The target is a bacterial abortive infection protein of the AbiV family, or possibly one domain of it. The site spans several helices and the loop at its C-terminal end, and the binder is a 66-residue minibinder.

Target sequence: MSDLEIFCRQIRERSHENRQAIHLLHSARIPSQIVSILRQELDSMIRVIYLLSITDMAYRDKLIKASVEGNEWTEKGNKKRITDRKMVDLADKLQGWTESVYRFGCGFVHLSSFHDYKERDPIEMIPDKEKNAILKHMRYYHGGPSVTDPKFNDLIPYLPQVFEKIASNLEVYVKDLESRKTIEE

Starting binder: KAKRADLLAILDLPPDADPNDFLKEHPGVTAKQLKEFRAELPATSKSMEGAKKVLDKIIAIVEAKE

Modelled complex:
Amino acid sequence: MSDLEIFCRQIRERSHENRQAIHLLHSARIPSQIVSILRQELDSMIRVIYLLSITDMAYRDKLIKASVEGNEWTEKGNKKRITDRKMVDLADKLQGWTESVYRFGCGFVHLSSFHDYKERDPIEMIPDKEKNAILKHMRYYHGGPSVTDPKFNDLIPYLPQVFEKIASNLEVYVKDLESRKTIEE
Amino acid sequence: KAKRADLLAILDLPPDADPNDFLKEHPGVTAKQLKEFRAELPATSKSMEGAKKVLDKIIAIVEAKE
């Protein structure tokens, strides 16, 4: 089995488990974990998009192999680590909501004030620019929320749809990767 | 000729997106490219229904001009 086949299997297996987890967590009303799962799905997506931006197939295959082996990605021609920030910035050019959703999701991965969401609203704790980008994404793509000044609880019903959009886009990107396509050609 | 990124941008179009706005932003797309991309999209994905609807309108416009 090639490194590409193993890598794509790993992504699809994580996405499958994430979908199952979203259904259970939504039914159990545990929205912090839903957002954390969205963050994990975005992590897969930004990595695949980054690979698709690489036209040098030898370098792309080196990164795929590093991922299969559990090693970090480094830049071509030097040993500098490729940061999540660099990958998010590239993905945001393709899908302009990526940065805002990613940053919001980061607040639920490590212990933070966002875990006090029953008492203090996480949406009120982020800059207005990031709040507006998240709301624009949900209204533009998912039909809500309709209230003027929505709270975190107003977002919860739309989180499964956000996941499904990320997961569906991810599958298209993974198929492009398997076909050896690049976003620049 | 359009890049793959131009086709992938279709994935995030809302169901009521104006096809002409897309074509203004992505002037190099051909009917052949759009039809091939349309065939690649998942047949049963509810989250893709809006993008598929807009893509079909884009294809019709481009075919009429070619």

All structures and binding outcomes here are computed predictions, not laboratory measurements. Each design is compared with the working design, the best so far, which is initially the starting binder. Mutations are always in the binder, and every residue numbered above 66 belongs to the target.

## Design 1

Problem: Binder Arg4 forms a salt bridge with target Asp176, lies against Lys181 and Ile183, and pairs backbones with Glu185. Ala9 grazes Leu94. If only predicted improvements are worth making, does R4I+A9T qualify?

Solution: It doesn't; predicted binding falls sharply, and no reliable pose emerges. Isoleucine cannot form the salt bridge, a plausible cause, though A9T may share the blame.

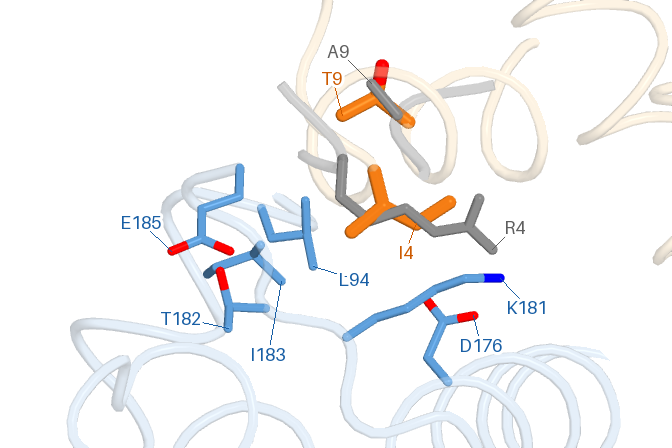
R4I+A9T laid onto the earlier pose near Leu94, Asp176 and Ile183, with old side chains gray, new ones orange and target residues blue. In every panel, a dashed line is a polar contact in that particular model; a bond that most other predictions lack is treated as absent in the text.

## Design 2

Problem: Binder Leu11 rests against target Asn169, Val172 and Tyr173, and its backbone hydrogen-bonds to Lys165. Evaluate the effect of L11V on predicted affinity.

Solution: Predicted affinity decreases. Val11 keeps the backbone bond and Val172 but loses Asn169 and Tyr173. Though still hydrophobic, valine is probably too short to fill this space.

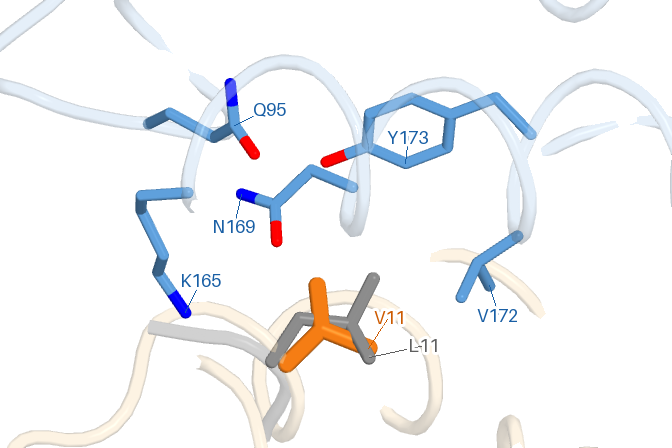
L11V beside target Asn169, Val172 and Tyr173.

## Design 3

Problem: Pro14, in a binder loop, leans on target Tyr140. Is P14G likely to harm binding?

Solution: No, it is predicted to help, and it enters the working design. The Gly14 backbone hydrogen-bonds to Tyr140, and binder Phe37 gains contact with Val172. Removing proline's ring frees a backbone NH and loosens the loop, which may let it settle against the target.

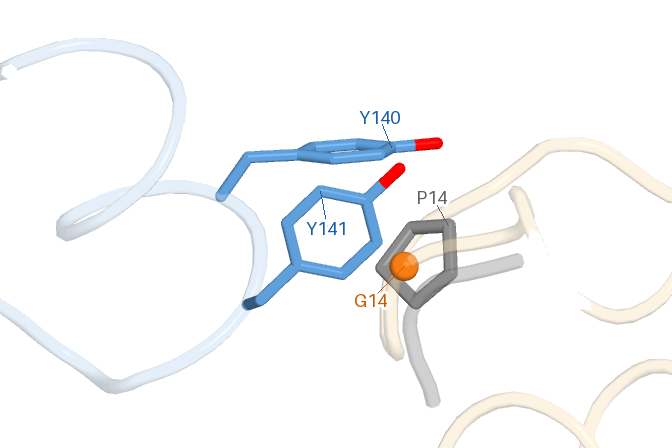
P14G near target Tyr140 and Tyr141.

## Design 4

Problem: Ala5, in the binder's first helix, touches target Ile183 and pairs backbones with it. Is the A5E version predicted to be a better binder?

Solution: No, it is predicted to be much poorer. Glu5 keeps the same contacts, so they don't explain the drop. A larger, negative side chain may be unwelcome near the target's Glu184 and Glu185.

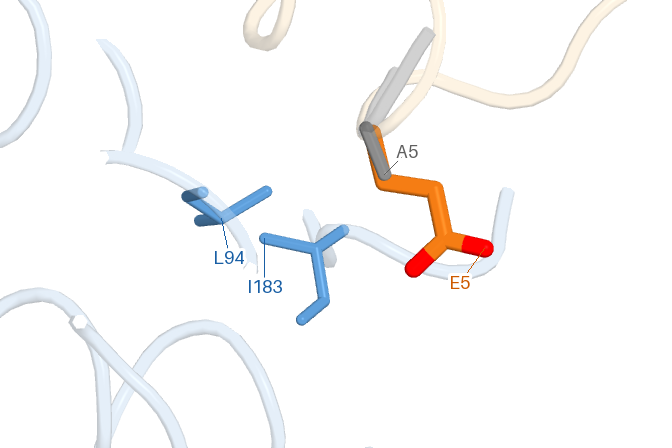
A5E with target Leu94 and Ile183.

## Design 5

Problem: Binder Ala5 still sits against target Ile183, while Leu41, in a loop, only brushes Val172. Does A5S+L41N bind more tightly in the prediction?

Solution: Yes, it is predicted to bind more tightly, and both mutations are kept. Ser5 adds a hydrogen bond to the Ile183 backbone, and Asn41 settles against Val172. Binder Glu40 gains a backbone bond to Lys175 and Ser45 meets Glu164, while Ser47 lets go of Glu164 and Ser168. Serine plausibly offers a hydroxyl with little extra bulk, but neither mutation can be credited alone.

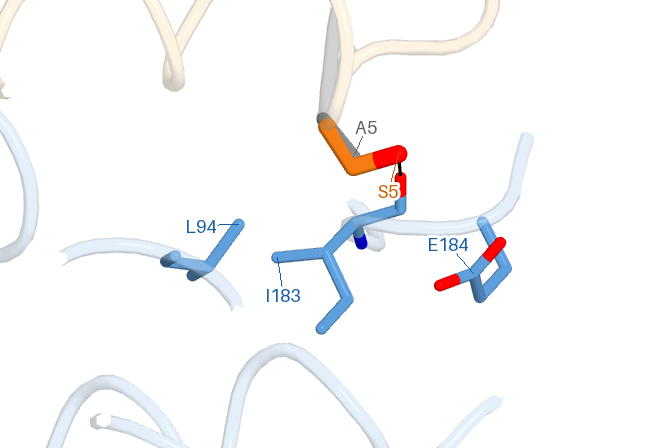
A5S beside target Leu94, Ile183 and Glu184.

## Design 6

Problem: Binder Lys3 forms a salt bridge with target Glu184, Leu13 skims Tyr140 and Tyr141, and Phe37 rests on Val172. Does K3R+L13D+F37Y make the cut as a predicted improvement?

Solution: It doesn't; predicted binding drops steeply, with no dependable pose. Arg3 preserves the charge, whereas Asp13 and Tyr37 put polar groups on formerly hydrophobic side chains. That may be costly, but the effects cannot be separated.

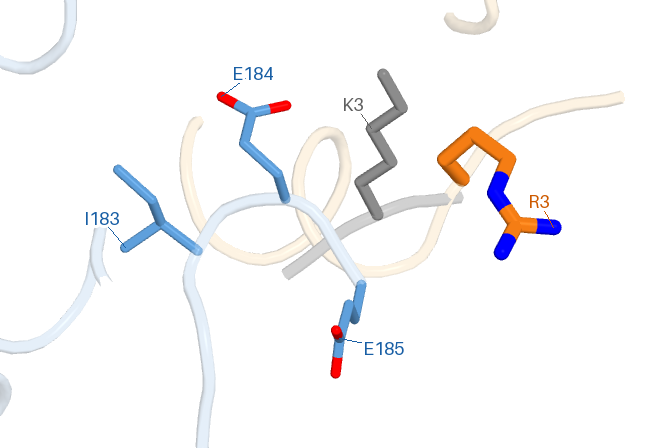
K3R laid onto the earlier pose near target Ile183, Glu184 and Glu185.

## Design 7

Problem: Binder Asp12 touches target Gln95 and hydrogen-bonds to Trp97, Tyr141 and the Gly96 backbone. Lys3 pairs with Glu184, and Ser47 contacts Lys165. How does K3R+D12H+S47A affect predicted affinity?

Solution: Predicted affinity decreases greatly, and the binder cannot be placed with confidence. Histidine lacks aspartate's carboxylate and may disrupt its hydrogen bonds, although the other mutations could contribute.

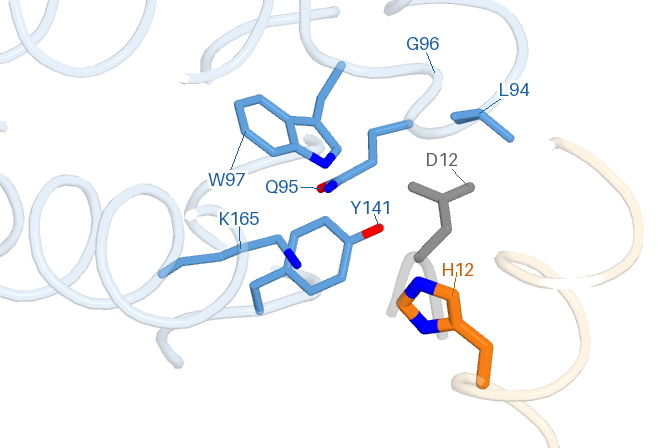
D12H laid onto the earlier pose among target Gln95, Trp97, Tyr141 and Lys165.

## Design 8

Problem: In the binder's loop, Gly14 bonds to target Tyr140 through its backbone, Ala17 grazes that tyrosine, and Asp18 has no lasting target contact. Is G14S+A17G+D18G likely to be harmful?

Solution: Yes, it is predicted to be very harmful. Ser14 keeps the bond and adds packing against Tyr140, while neither new glycine holds on to the target. Contacts elsewhere shift both ways and offer no clear explanation. Adjacent glycines may leave the loop too floppy.

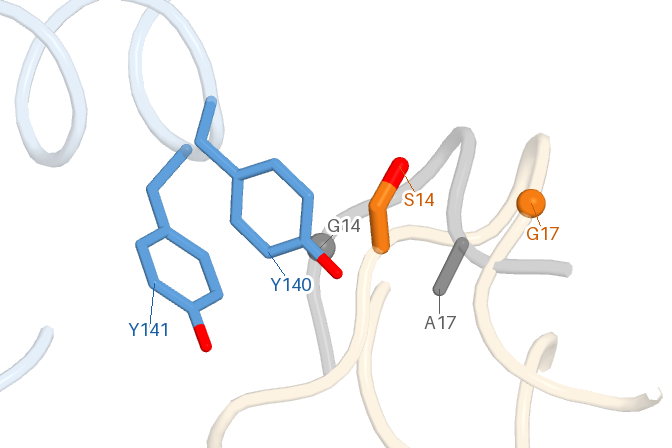
G14S and A17G near target Tyr140 and Tyr141.

## Design 9

Problem: Ser45, in a binder loop, lies against target Glu164 and hydrogen-bonds to Ser168. Should the S45N version be a better binder than the working design?

Solution: No, it is predicted to be poorer. Asn45 retains the bond to Ser168 but loses Glu164, suggesting that the smaller serine fits this helix surface more closely.

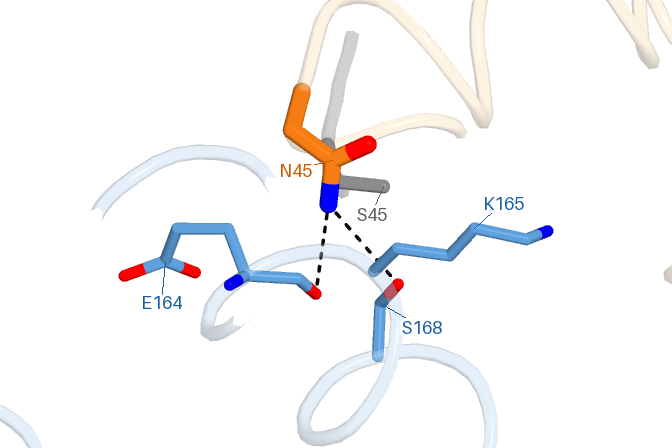
S45N beside target Glu164, Lys165 and Ser168.

## Design 10

Problem: Binder Asp12 hydrogen-bonds to target Gly96, Trp97 and Tyr141, Gly14 bonds to Tyr140, and Ser47 touches Lys165. Is D12W+G14Q+S47W predicted to bind more tightly?

Solution: No, far less tightly in the prediction. Trp12 spreads over Gln95, Trp97, Tyr141, Lys165 and Asn169 and bonds to Gln95 and Tyr173, but gives up aspartate's side-chain bonds. Gln14 touches Tyr140 without the backbone bond, and Trp47 adds contact with Ser168. The extra bulk apparently fails to repay the lost polar interactions.

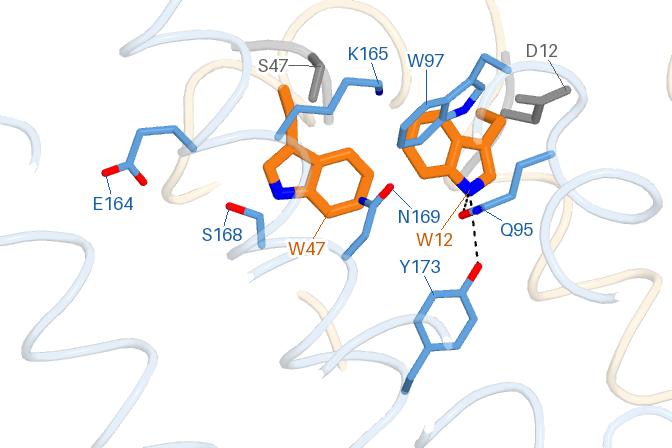
D12W and S47W with target Gln95, Trp97, Lys165 and Ser168.

## Design 11

Problem: Binder Glu40 bonds to target Lys175 through its backbone and forms a salt bridge with Lys181, but sits near the like-charged Asp176. Ser45 contacts Glu164 and Ser168. Does E40Q+S45N qualify as a predicted improvement?

Solution: It doesn't; predicted binding goes down. Gln40 keeps the backbone bond but sheds both the repulsion and the salt bridge, and Asn45 again loses Glu164. S45N is also unfavorable alone, so E40Q offers no rescue, and its own effect remains unclear.

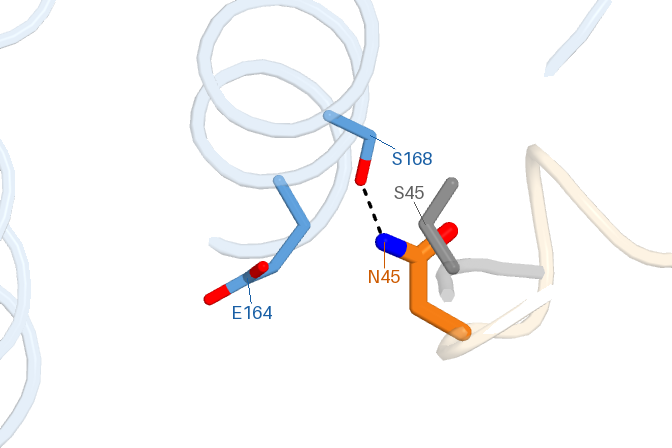
S45N with target Glu164 and Ser168.

## Design 12

Problem: Binder Leu11, in the first helix, nestles against target Asn169, Val172 and Tyr173. Evaluate what L11K does to predicted affinity.

Solution: Predicted affinity plunges, and no trustworthy pose is found. Lysine probably brings a charge into a largely hydrophobic patch, close to the target's positive Lys165. Together with the valine result, this suggests that both size and hydrophobicity matter here.

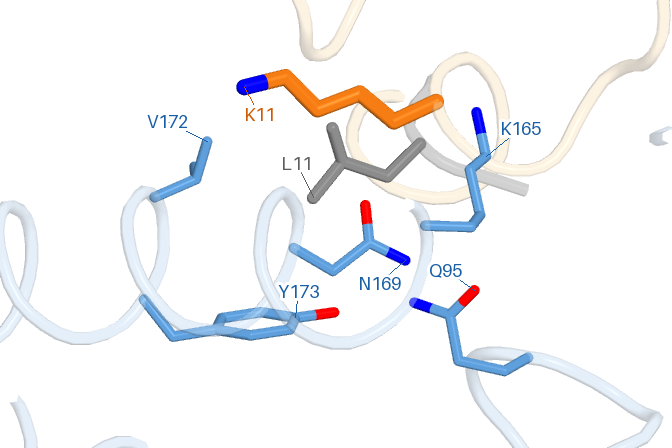
L11K among target Lys165, Asn169, Val172 and Tyr173.

## Design 13

Problem: Binder Asp12 touches target Gln95 and bonds to Gly96, Trp97 and Tyr141. Lys52 and Ala64, in the fourth helix, have no stable target contacts. Is D12E+K52Y+A64K likely to harm binding?

Solution: No, it is predicted to be beneficial, and all three mutations are carried forward. Glu12 gives up Gly96, keeps Trp97 and Tyr141, and adds a hydrogen bond to Asn169 and a salt bridge with Lys165. Binder Asn41 gains a bond to Lys175, and Glu40 is no longer close to Asp176. Glutamate's longer reach is the likeliest explanation, though Tyr52 and Lys64, still without steady target contacts, could act indirectly.

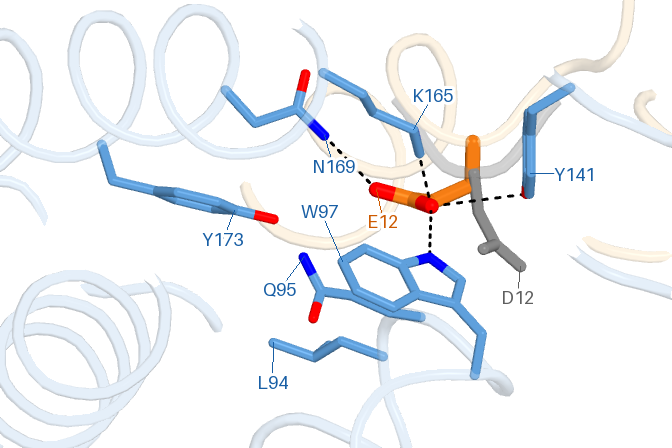
D12E among target Trp97, Tyr141, Lys165 and Asn169.

## Design 14

Problem: Binder Arg4 pairs with target Asp176 and lies along Lys181 and Ile183. Leu13 brushes Tyr140 and Tyr141, and Phe37 contacts Val172. Is R4N+L13I+F37M expected to be a better binder?

Solution: No, it is predicted to be far poorer, without a convincing pose. Short, neutral asparagine cannot reproduce arginine's salt bridge, but the two hydrophobic swaps may also matter.

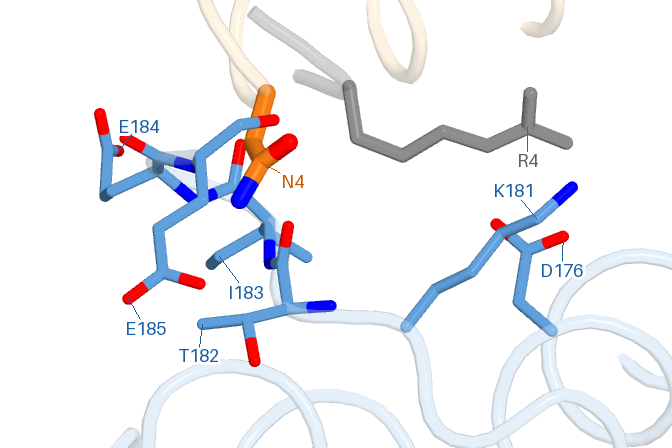
R4N laid onto the earlier pose near target Asp176, Lys181 and Ile183.

## Design 15

Problem: Binder Lys3 and Arg4 form salt bridges with target Glu184 and Asp176, respectively. Does the prediction have K3R+R4L binding more tightly than the working design?

Solution: No, predicted binding is much weaker, and the pose is again uncertain. Leucine removes the charge that pairs with Asp176, a likely cause. However, every design containing K3R also fares badly, so that conservative-looking swap cannot be cleared.

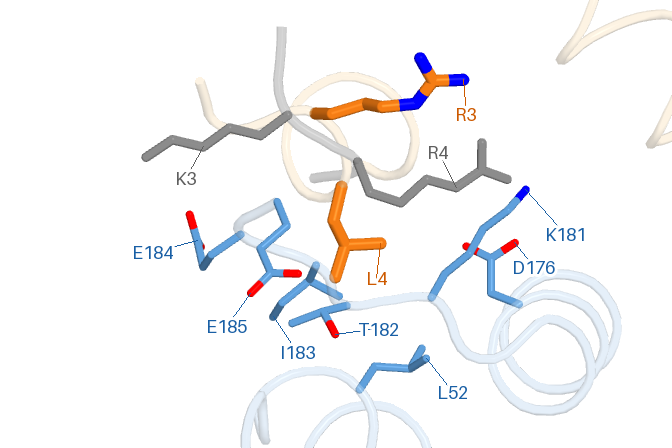
K3R+R4L laid onto the earlier pose near target Asp176, Ile183 and Glu184.

## Design 16

Problem: Binder Asn41 sits against target Val172 and hydrogen-bonds to Lys175. With room only for predicted improvements, does N41Q qualify?

Solution: It doesn't; predicted binding goes down a long way. Gln41 loses Lys175 and only skims Val172. Binder Glu12 gains a bond to Gly96 but loses its side-chain links to Trp97, Tyr141 and Lys165, and Glu40 nears Asp176 again. The extra methylene may misplace the amide and shift the wider interface.

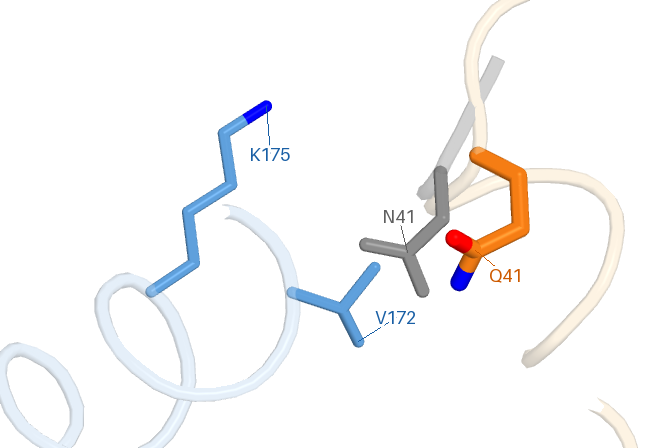
N41Q beside target Val172 and Lys175.

## Design 17

Problem: Binder Glu12 bonds to target Trp97, Tyr141 and Asn169 and pairs with Lys165. Phe37 touches Val172, and Ser47 touches Lys165. What does E12M+F37L+S47A do to predicted affinity?

Solution: Predicted affinity decreases sharply. Met12 lies against the same neighbors, but without the side-chain hydrogen bonds or salt bridge. Leu37 loses steady contact, Ala47 adds Glu164, and contacts around binder Leu11 and Leu13 rearrange. Losing the carboxylate and the aromatic ring could both contribute.

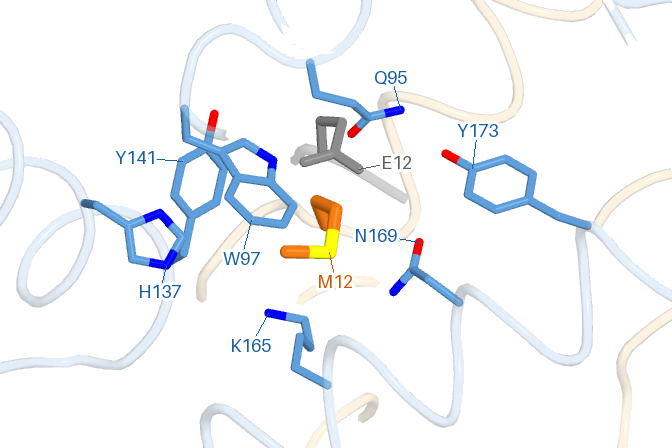
E12M among target Trp97, Tyr141, Lys165 and Asn169.

## Design 18

Problem: Leu13, in a binder loop, makes only glancing contact with target Tyr140 and Tyr141. Is L13F likely to be harmful?

Solution: Yes, it is predicted to weaken binding. Phe13 engages the tyrosines no better, while binder Glu12 trades its side-chain links to Trp97, Tyr141 and Lys165 for a bond to Gly96, and Glu40 approaches Asp176. The larger ring may nudge its neighbor out of position.

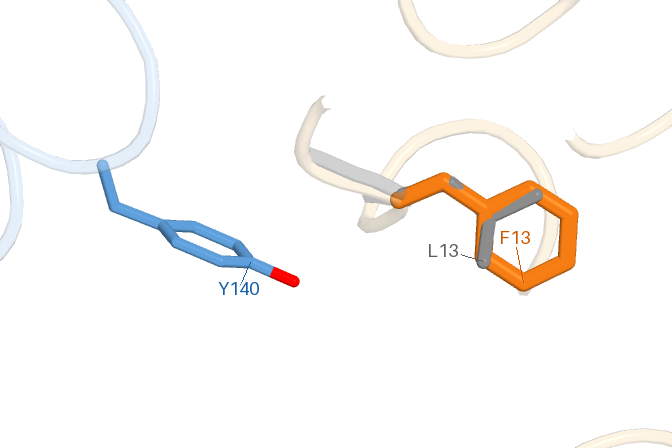
L13F near target Tyr140.

## What the target wants

The best overall is Design 13, which carries A5S+D12E+P14G+L41N+K52Y+A64K. It is predicted to bind far better than the starting binder, with a confidently modelled interface.

Final binder: KAKRSDLLAILELGPDADPNDFLKEHPGVTAKQLKEFRAENPATSKSMEGAYKVLDKIIAIVEKKE

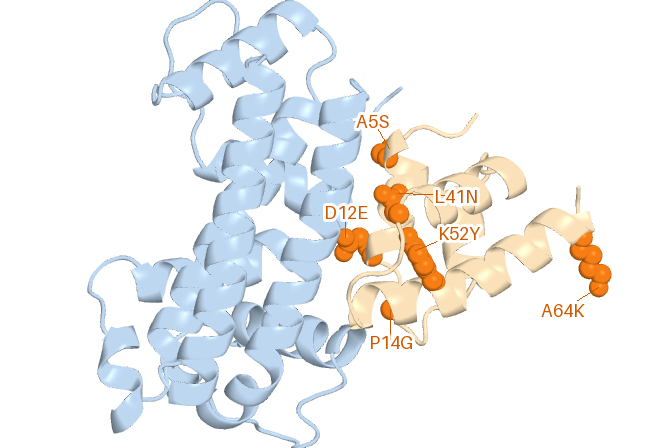
The final complex, with the target pale blue, the binder pale orange and side chains that differ from the start as orange spheres.

The predictions favor an interface built around the binder's first helix. Position 11 suits hydrophobic leucine against the target's Val172 and Tyr173, with Leu8 also meeting Tyr173. Position 12 appears to want a carboxylate, ideally a glutamate reaching Trp97, Tyr141, Lys165 and Asn169. Along the target's C-terminal end, the favored design keeps Lys3 and Arg4 paired with Glu184 and Asp176, and a small residue at position 5 against Ile183.

Around this core, the predictions favor glycine at binder position 14 by Tyr140, asparagine at 41 by Val172 and Lys175, and serine at 45 by Glu164 and Ser168. Binder Phe37 also rests on Val172, though its role is never isolated.

Single mutations argue against shortening or charging position 11, placing glutamate at 5, and enlarging the residues at 13, 41 or 45. Combined mutations caution, less firmly, against replacing Lys3 or Arg4, removing the acid at 12, or adding glycines at 17 and 18. In these predictions, well-placed polar groups and a close fit count for more than added bulk.